Q: The target is a putative bacterial phosphoglycerate mutase, with this sequence: MSRLIFITHPEVKVDAAIPVTDWALSETGCRRAAGFARSDVVANVTNIWASAERKAQQTADFIAQRAGVPVQTNEHLGENDRSATGFLPPPEFEAAADSFFAQPDVSFRGWETARAAQGRIENAVRGIAAHHGTGDLAIVAHGAVGTLLYCAFKGLPISRAYDQPSQGHYWSAELSDLQPQHHWKPI

The starting minibinder is: SVDALLEFFKEMLTPEQFAEIKKEYEKYKKELNKNKGKMSEEEQKEFERKFEEYMTSFLNRKQPWLVS

Predicted starting complex, target first:
């Protein structure tokens, strides 16, 4: 039975000298990604797609080395687009995150709405799945869009209650019906 | 460096979160200074690296939306 495995990147290395979007996996993040790449969960992966962000590409590279296939990139697998505000102080950031999930049709200061992000990630993943052949499909991306996609595939309302508990998780769905078989599990 | 990361964390964390990591930083500095003459240069670098890993883990846990 062929599966879609939706994977979020693990911990990132903090680097004050460069933008957050360019941060790489930390040593811990690399260990977790390498361990996951050796696990039975991704043993039958034949097709790997990742967002364009460095941390997602690095996570996907571990799986690709095990599977012997290249990483393909789709920019529409990216995280929720928050570029309209740039950096926000932490209290405003937490309020924005809560509002994003709680009011999915309302934009916080020009951010991509949760509804729009859900549609974007769903269209991208369905398009990739439709052209996928035999074997398992791995999608390496981000927490917010991964939660939104889970809600869409399960027929659940958008809610932060379904968010991953920390960086570096996965859920699996059967490719035949795109129904998730479990919620976030750690990698 | 640990000191450079702490200054950066002041901007990236809430005051409550920063106070928490600042307390752990003070413990780290006391332990480093207490044992400095008892550790090789290699051991001192490893001690600092482990605390940097702790700080990295702290940011990843406390600001998941920042690092997502």

A: Every structure and binding outcome here is predicted by computation, and none is measured.

Q: The first step is E11Y+M12Y+R49T+S68I. What happens?

A: Predicted affinity decreases sharply, and the variant has no reliable placement on the target. In the starting binder, E11 grazes target F87 and P90, M12 rests against F87, R49 forms a salt bridge with E27, and S68 hydrogen-bonds to E79 and the K55 backbone. Losing polar side chains or crowding in tyrosines could each be costly, but their effects cannot be separated. The starting design remains the current lead.

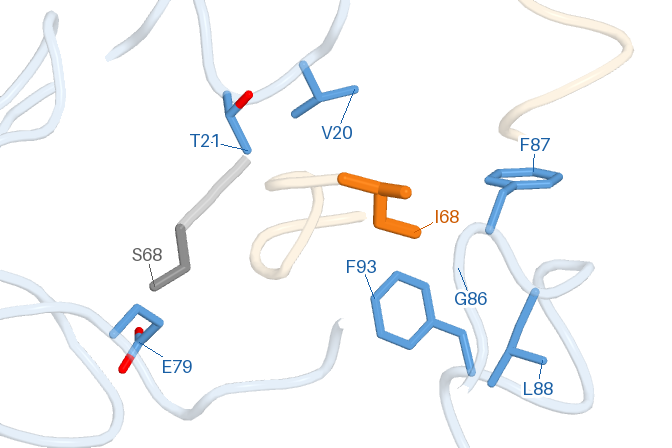
S68I laid onto the earlier pose near target E79, F87 and F93, with the old side chain gray, the new one orange and target residues blue. Throughout, dashed lines are the polar contacts of just the one model drawn; the text counts only contacts that most of the models share.

Q: What does N60E do, in the binder's third helix?

A: The modelled interaction gets much weaker, with no dependable pose, so the lead stands. N60 lies against target E11 and hydrogen-bonds to the V12 backbone. Glutamate cannot donate a hydrogen bond as an amide can, and it probably brings negative charge too near target E11.

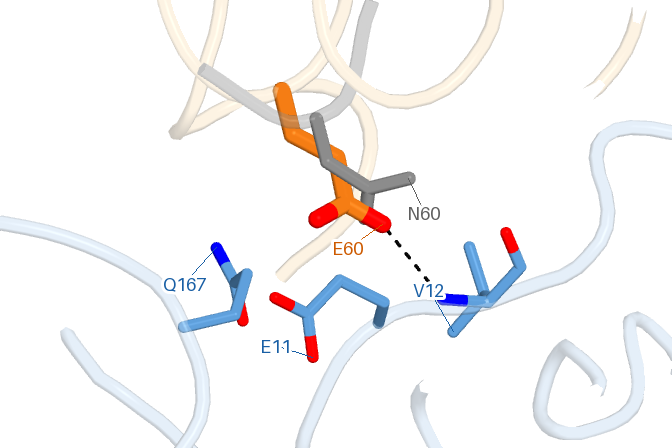
N60E with target E11, V12 and Q167.

Q: And S57L, on the same helix?

A: Predicted affinity increases, and this becomes the current lead. The serine has no consistent partner, whereas leucine reaches target E11 and T28, plausibly covering the nonpolar parts of those polar residues. Elsewhere, binder T14 comes against target P91, and binder E53 gains a hydrogen bond to the T28 backbone.

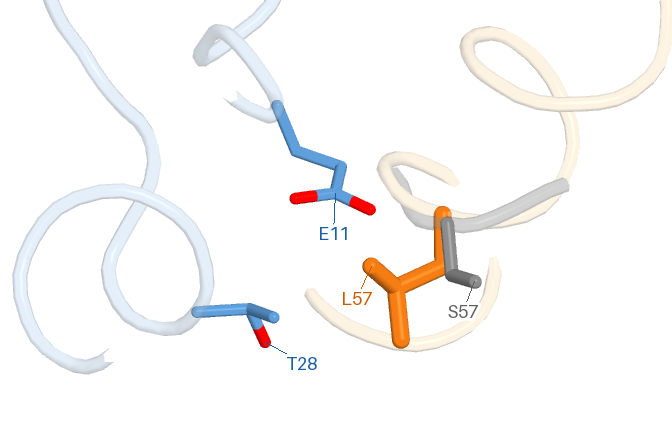
S57L with target E11 and T28.

Q: How does L13H fare, in the loop after the first helix?

A: It makes the modelled interaction far weaker and is dropped. L13 only brushes target P90, and the histidine variant cannot be placed with confidence. So light a contact does not explain the loss; perhaps the leucine supports the binder's own fold.

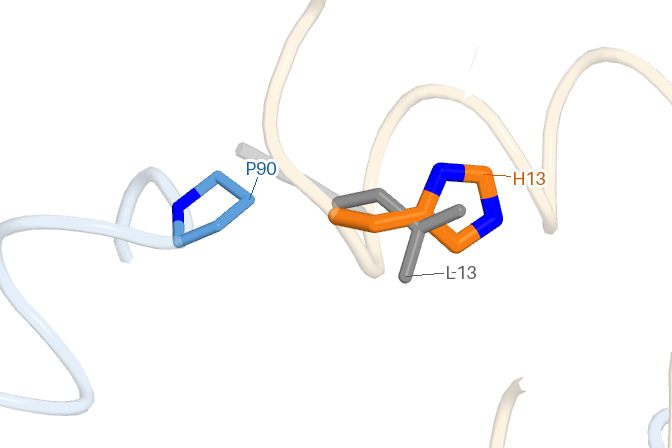
L13H laid onto the earlier pose beside target P90.

Q: What about F9I+L13F+E53R+L57F?

A: There is a large decrease in predicted affinity, so the lead is unchanged. In the lead, binder F9 and L13 skim target V14 and P90 respectively, E53 hydrogen-bonds to T28, and L57 sits against E11 and T28. Arginine at 53 might seem to suit the nearby target E27, but with no trustworthy pose and several mutations at once, its effect is unknown.

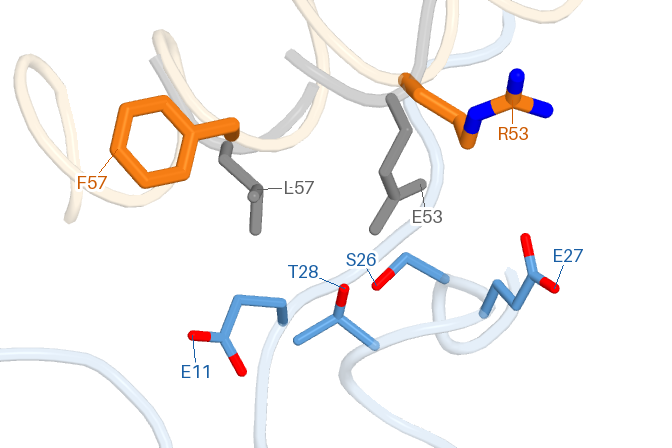
E53R and L57F with target E11, S26, E27 and T28.

Q: What comes of R49Q, in the third helix?

A: The modelled interaction gets weaker, and the arginine stays. R49 forms a salt bridge with target E27, while the shorter, neutral glutamine finds no lasting partner. This suggests that positive charge within reach of E27 is useful.

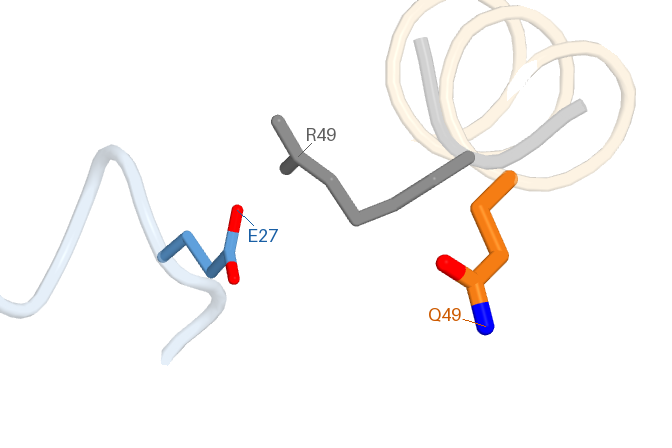
R49Q with target E27.

Q: The next step is L6F+E26D+F51M+L59F. What is the result?

A: Predicted affinity decreases steeply, no convincing pose emerges, and the set is discarded. Of these binder residues, only L59 consistently meets the target, at V14. The others could matter for how the binder's helices fit together, but no single mutation can be blamed.

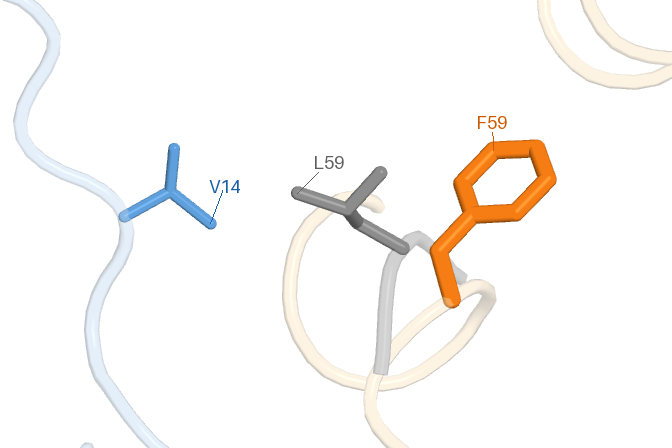
L59F laid onto the earlier pose beside target V14.

Q: What does T56S do, in the third helix?

A: The modelled interaction gets much stronger, making this the current lead. Threonine only grazes target V12, K13, V14 and S26. Serine settles against K13 and V14 and hydrogen-bonds to the V14 backbone. Binder F9 also closes on V14, and binder E53 adds hydrogen bonds to S26 and the E27 backbone, though binder T14 loses contact with P90. Removing a methyl group while keeping the hydroxyl probably lets the helix sit more snugly.

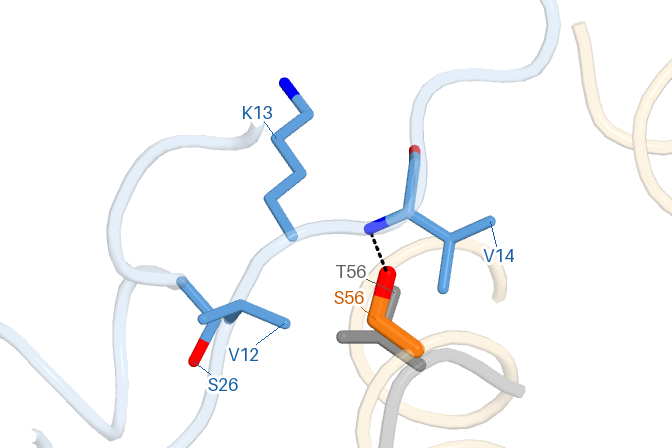
T56S with target V12, K13, V14 and S26.

Q: And E53P, about a turn earlier?

A: Predicted affinity decreases greatly, with no credible pose, so E53 is kept. Despite lying near the like-charged target E27, it hydrogen-bonds to S26, T28 and the backbone of E27 and T28. Proline cannot supply those side-chain bonds and is likely to distort the helix too.

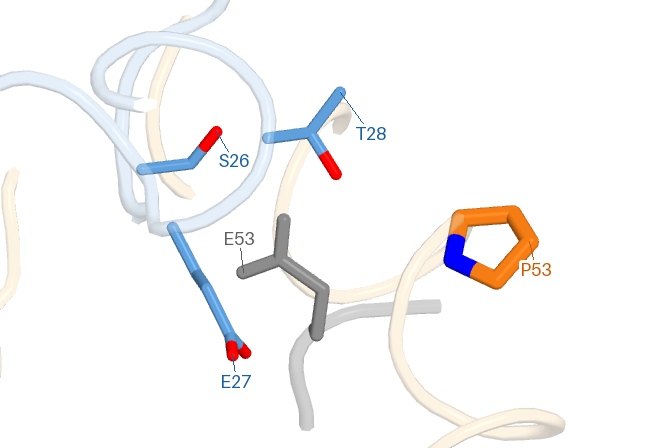
E53P laid onto the earlier pose near target S26, E27 and T28.

Q: How about L66Y, in the binder's C-terminal tail?

A: Predicted affinity is essentially unchanged, and the lead keeps its leucine. L66 has only glancing contact with target V20, R82 and F93, while tyrosine nestles against V20, W23, F87 and F93. Binder T14 also regains P90. The ring appears to fit this aromatic patch, but the fuller contact brings no clear gain.

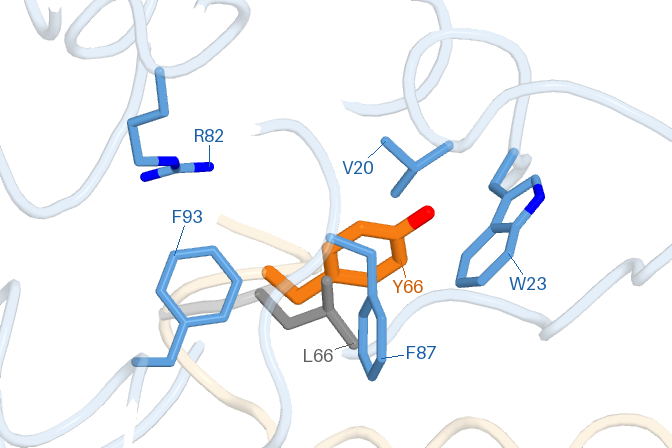
L66Y with target V20, W23, R82, F87 and F93.

Q: What happens with L5V, in the first helix?

A: The modelled interaction gets far weaker and the pose becomes unreliable, so L5 stays. It leans on target V14. Valine is also hydrophobic, but it is shorter and less suited to helices, so it may fall short of V14 or unsettle the binder.

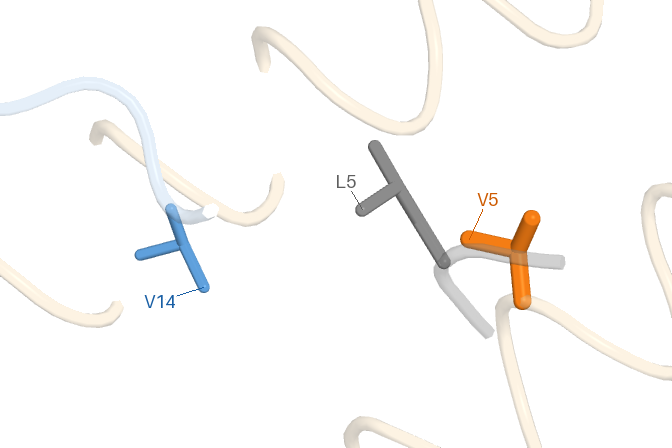
L5V with target V14.

Q: What about F9L+Y54F+L59F+Q63R?

A: A large decrease in predicted affinity rules this set out. In the lead, binder F9 contacts target V14, L59 contacts V14 and W23, Q63 lies against P90, and Y54 has no regular partner. The variant has no well-defined pose, so the responsible mutation cannot be identified.

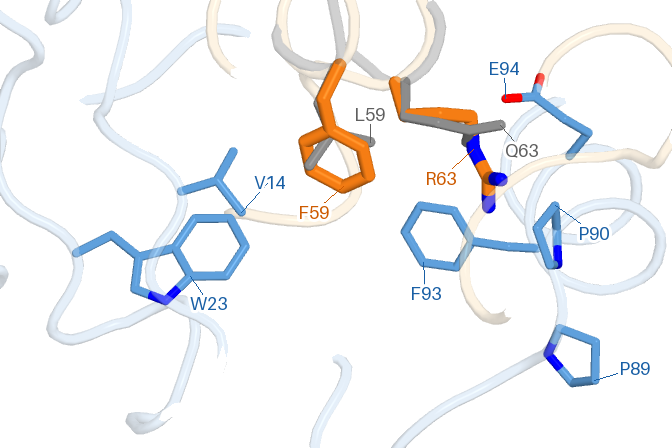
Q63R and L59F laid onto the earlier pose near target V14, W23, P90 and E94.

Q: And L59F+R61E+Q63M+L66Y?

A: The modelled interaction gets stronger, and all four mutations enter the current lead. F59 keeps target V14 and W23 and adds P90. M63 extends beyond P90 to P91 and E94. Y66 lies against V20, W23, P90 and F93, and its backbone hydrogen-bonds to E94. Position 61 has no stable target contact before or after.

Binder M12 also gains P90, and P64 and W65 engage E94, while S56 loses its packing against V14 and S68 its backbone bond to K55. Better nonpolar coverage around target P90 is a plausible cause, but the credit belongs to the group. L66Y alone makes little difference, and L59F also appears in sets that fare badly.

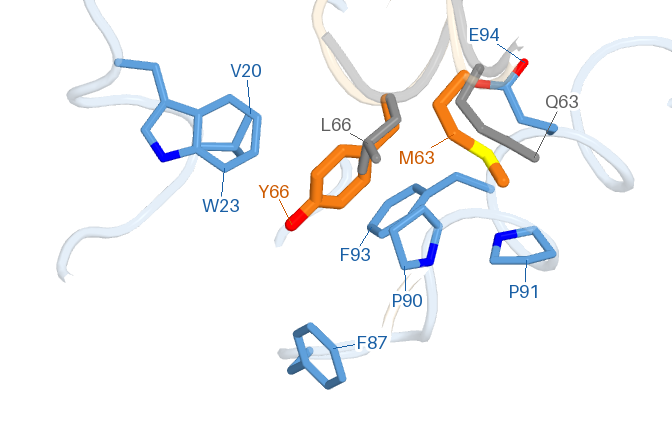
L66Y and Q63M with target V20, W23, P90, P91, F93 and E94.

Q: What does E53Y do?

A: Predicted affinity decreases sharply, and the glutamate is retained. Tyrosine still touches target E27 and hydrogen-bonds to T28, but the bonds to S26 and the target backbone disappear. Binder F9, S56 and L57 lose contact with V14, K13 and E11 respectively, although Y66 gains a backbone bond to R82. The hydrogen-bond network seems to be worth more than relief from charge repulsion.

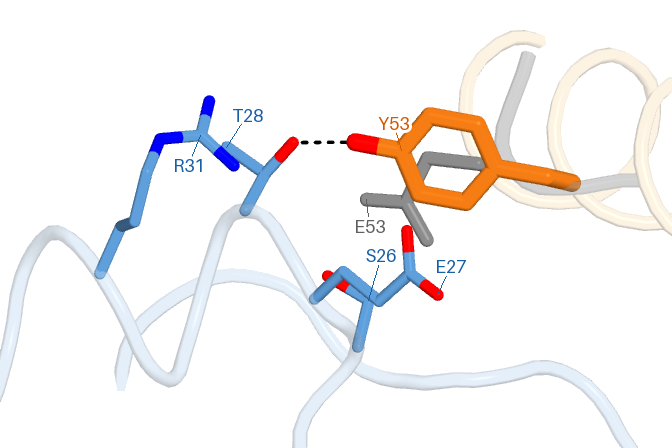
E53Y with target S26, E27, T28 and R31.

Q: How does F8L+F9N+R49E+S56R turn out?

A: The modelled interaction gets much weaker, no firm pose is found, and the lead holds. Binder F8 normally covers target V14, A16 and W23, with F9 also on V14. R49E puts a like charge where the salt bridge to E27 was, and S56R puts a long cation beside target K13 in place of the serine that bonds to the V14 backbone. Any of these could contribute.

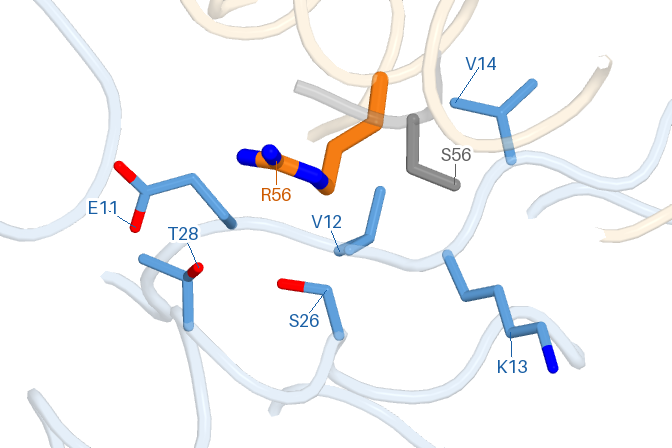
S56R with target V12, K13, V14 and S26.

Q: What about Y66T, back in the tail?

A: Predicted affinity decreases by a wide margin, so Y66 stays. The pose shifts, and threonine gives up target V20, W23, P90, F93 and E94 for a backbone hydrogen bond to D163. Binder F9 loses V14, M12 loses P90, and E53 loses its bond to S26. Since leucine and tyrosine perform alike earlier, the site probably needs a sizeable hydrophobic side chain, aromatic or not.

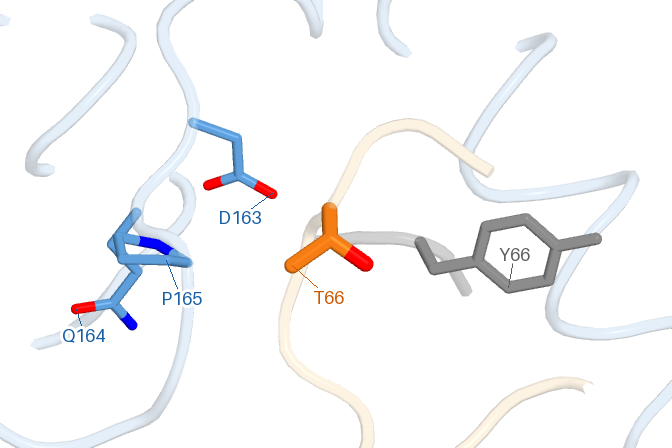
Y66T, with the old binder laid onto the new pose, near target D163, Q164 and P165.

Q: And N60D?

A: The modelled interaction gets weaker, and the mutation is not kept. Aspartate is about the size of asparagine, yet it loses the hydrogen bond to the target V12 backbone and only brushes E11 and Q167. Together with N60E, this points to a need for a neutral hydrogen-bond donor.

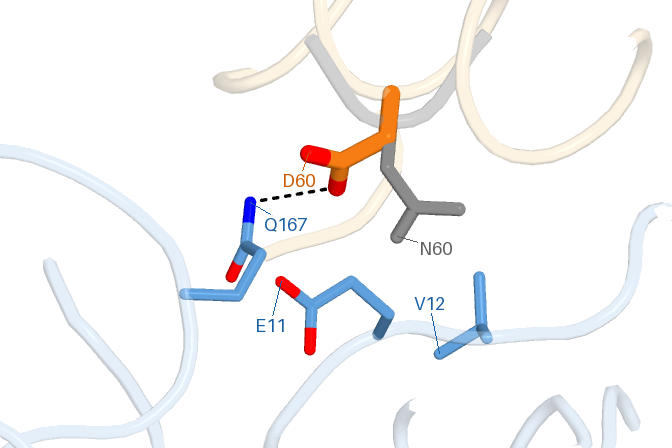
N60D with target E11, V12 and Q167.

Q: What does F9M do, in the first helix?

A: Predicted affinity stays about level, and the lead keeps F9. Methionine does not hold the phenylalanine's contact with target V14, but binder S56 regains its own packing there. That particular aromatic contact appears dispensable.

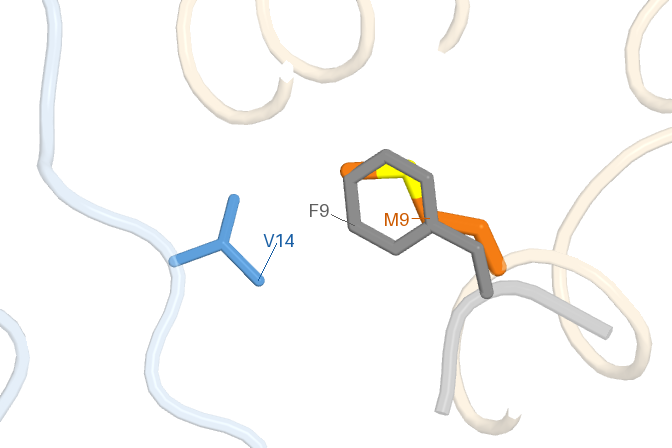
F9M with target V14.

Q: Which design is best overall?

A: It is the one carrying T56S+S57L+L59F+R61E+Q63M+L66Y. Its predicted affinity is far higher than the starting design's, and its interface is modelled with confidence.

Its sequence is: SVDALLEFFKEMLTPEQFAEIKKEYEKYKKELNKNKGKMSEEEQKEFERKFEEYMSLFFNEKMPWYVS

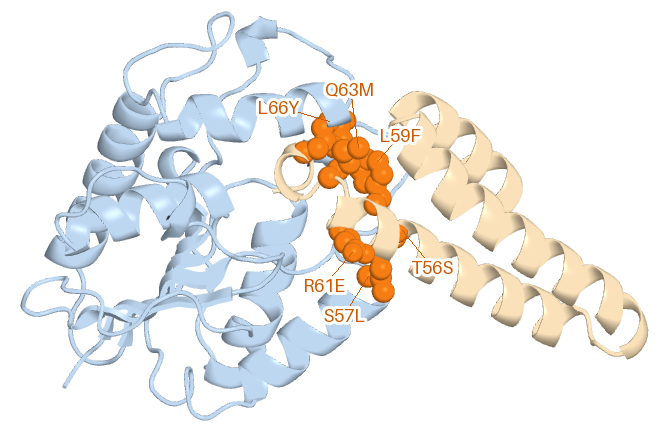
The whole final complex, with the target pale blue, the binder pale orange and side chains that differ from the start as orange spheres.

Q: So what does this target want from a binder?

A: The predictions favor hydrophobic cover over target V14, W23 and P90, supplied by binder L5, F8, M12, F59, M63 and Y66. Position 5 prefers leucine to valine, position 66 takes leucine or tyrosine, and position 9 tolerates methionine. In the tail, W65 sits among target R82, A97, F100, W111 and A144, and the V67 backbone bonds to H9 and K55, though neither binder residue is tested by mutation.

Along the binder's third helix, they favor arginine at 49 for target E27, glutamate at 53 for hydrogen bonds from S26 to T28, a small serine at 56 for the V14 backbone, leucine at 57 against E11 and T28, and asparagine at 60 for the V12 backbone. They argue against acids at 60, losing the positive charge at 49, proline or tyrosine at 53, the extra methyl of threonine at 56, histidine at 13, and a small polar residue at 66.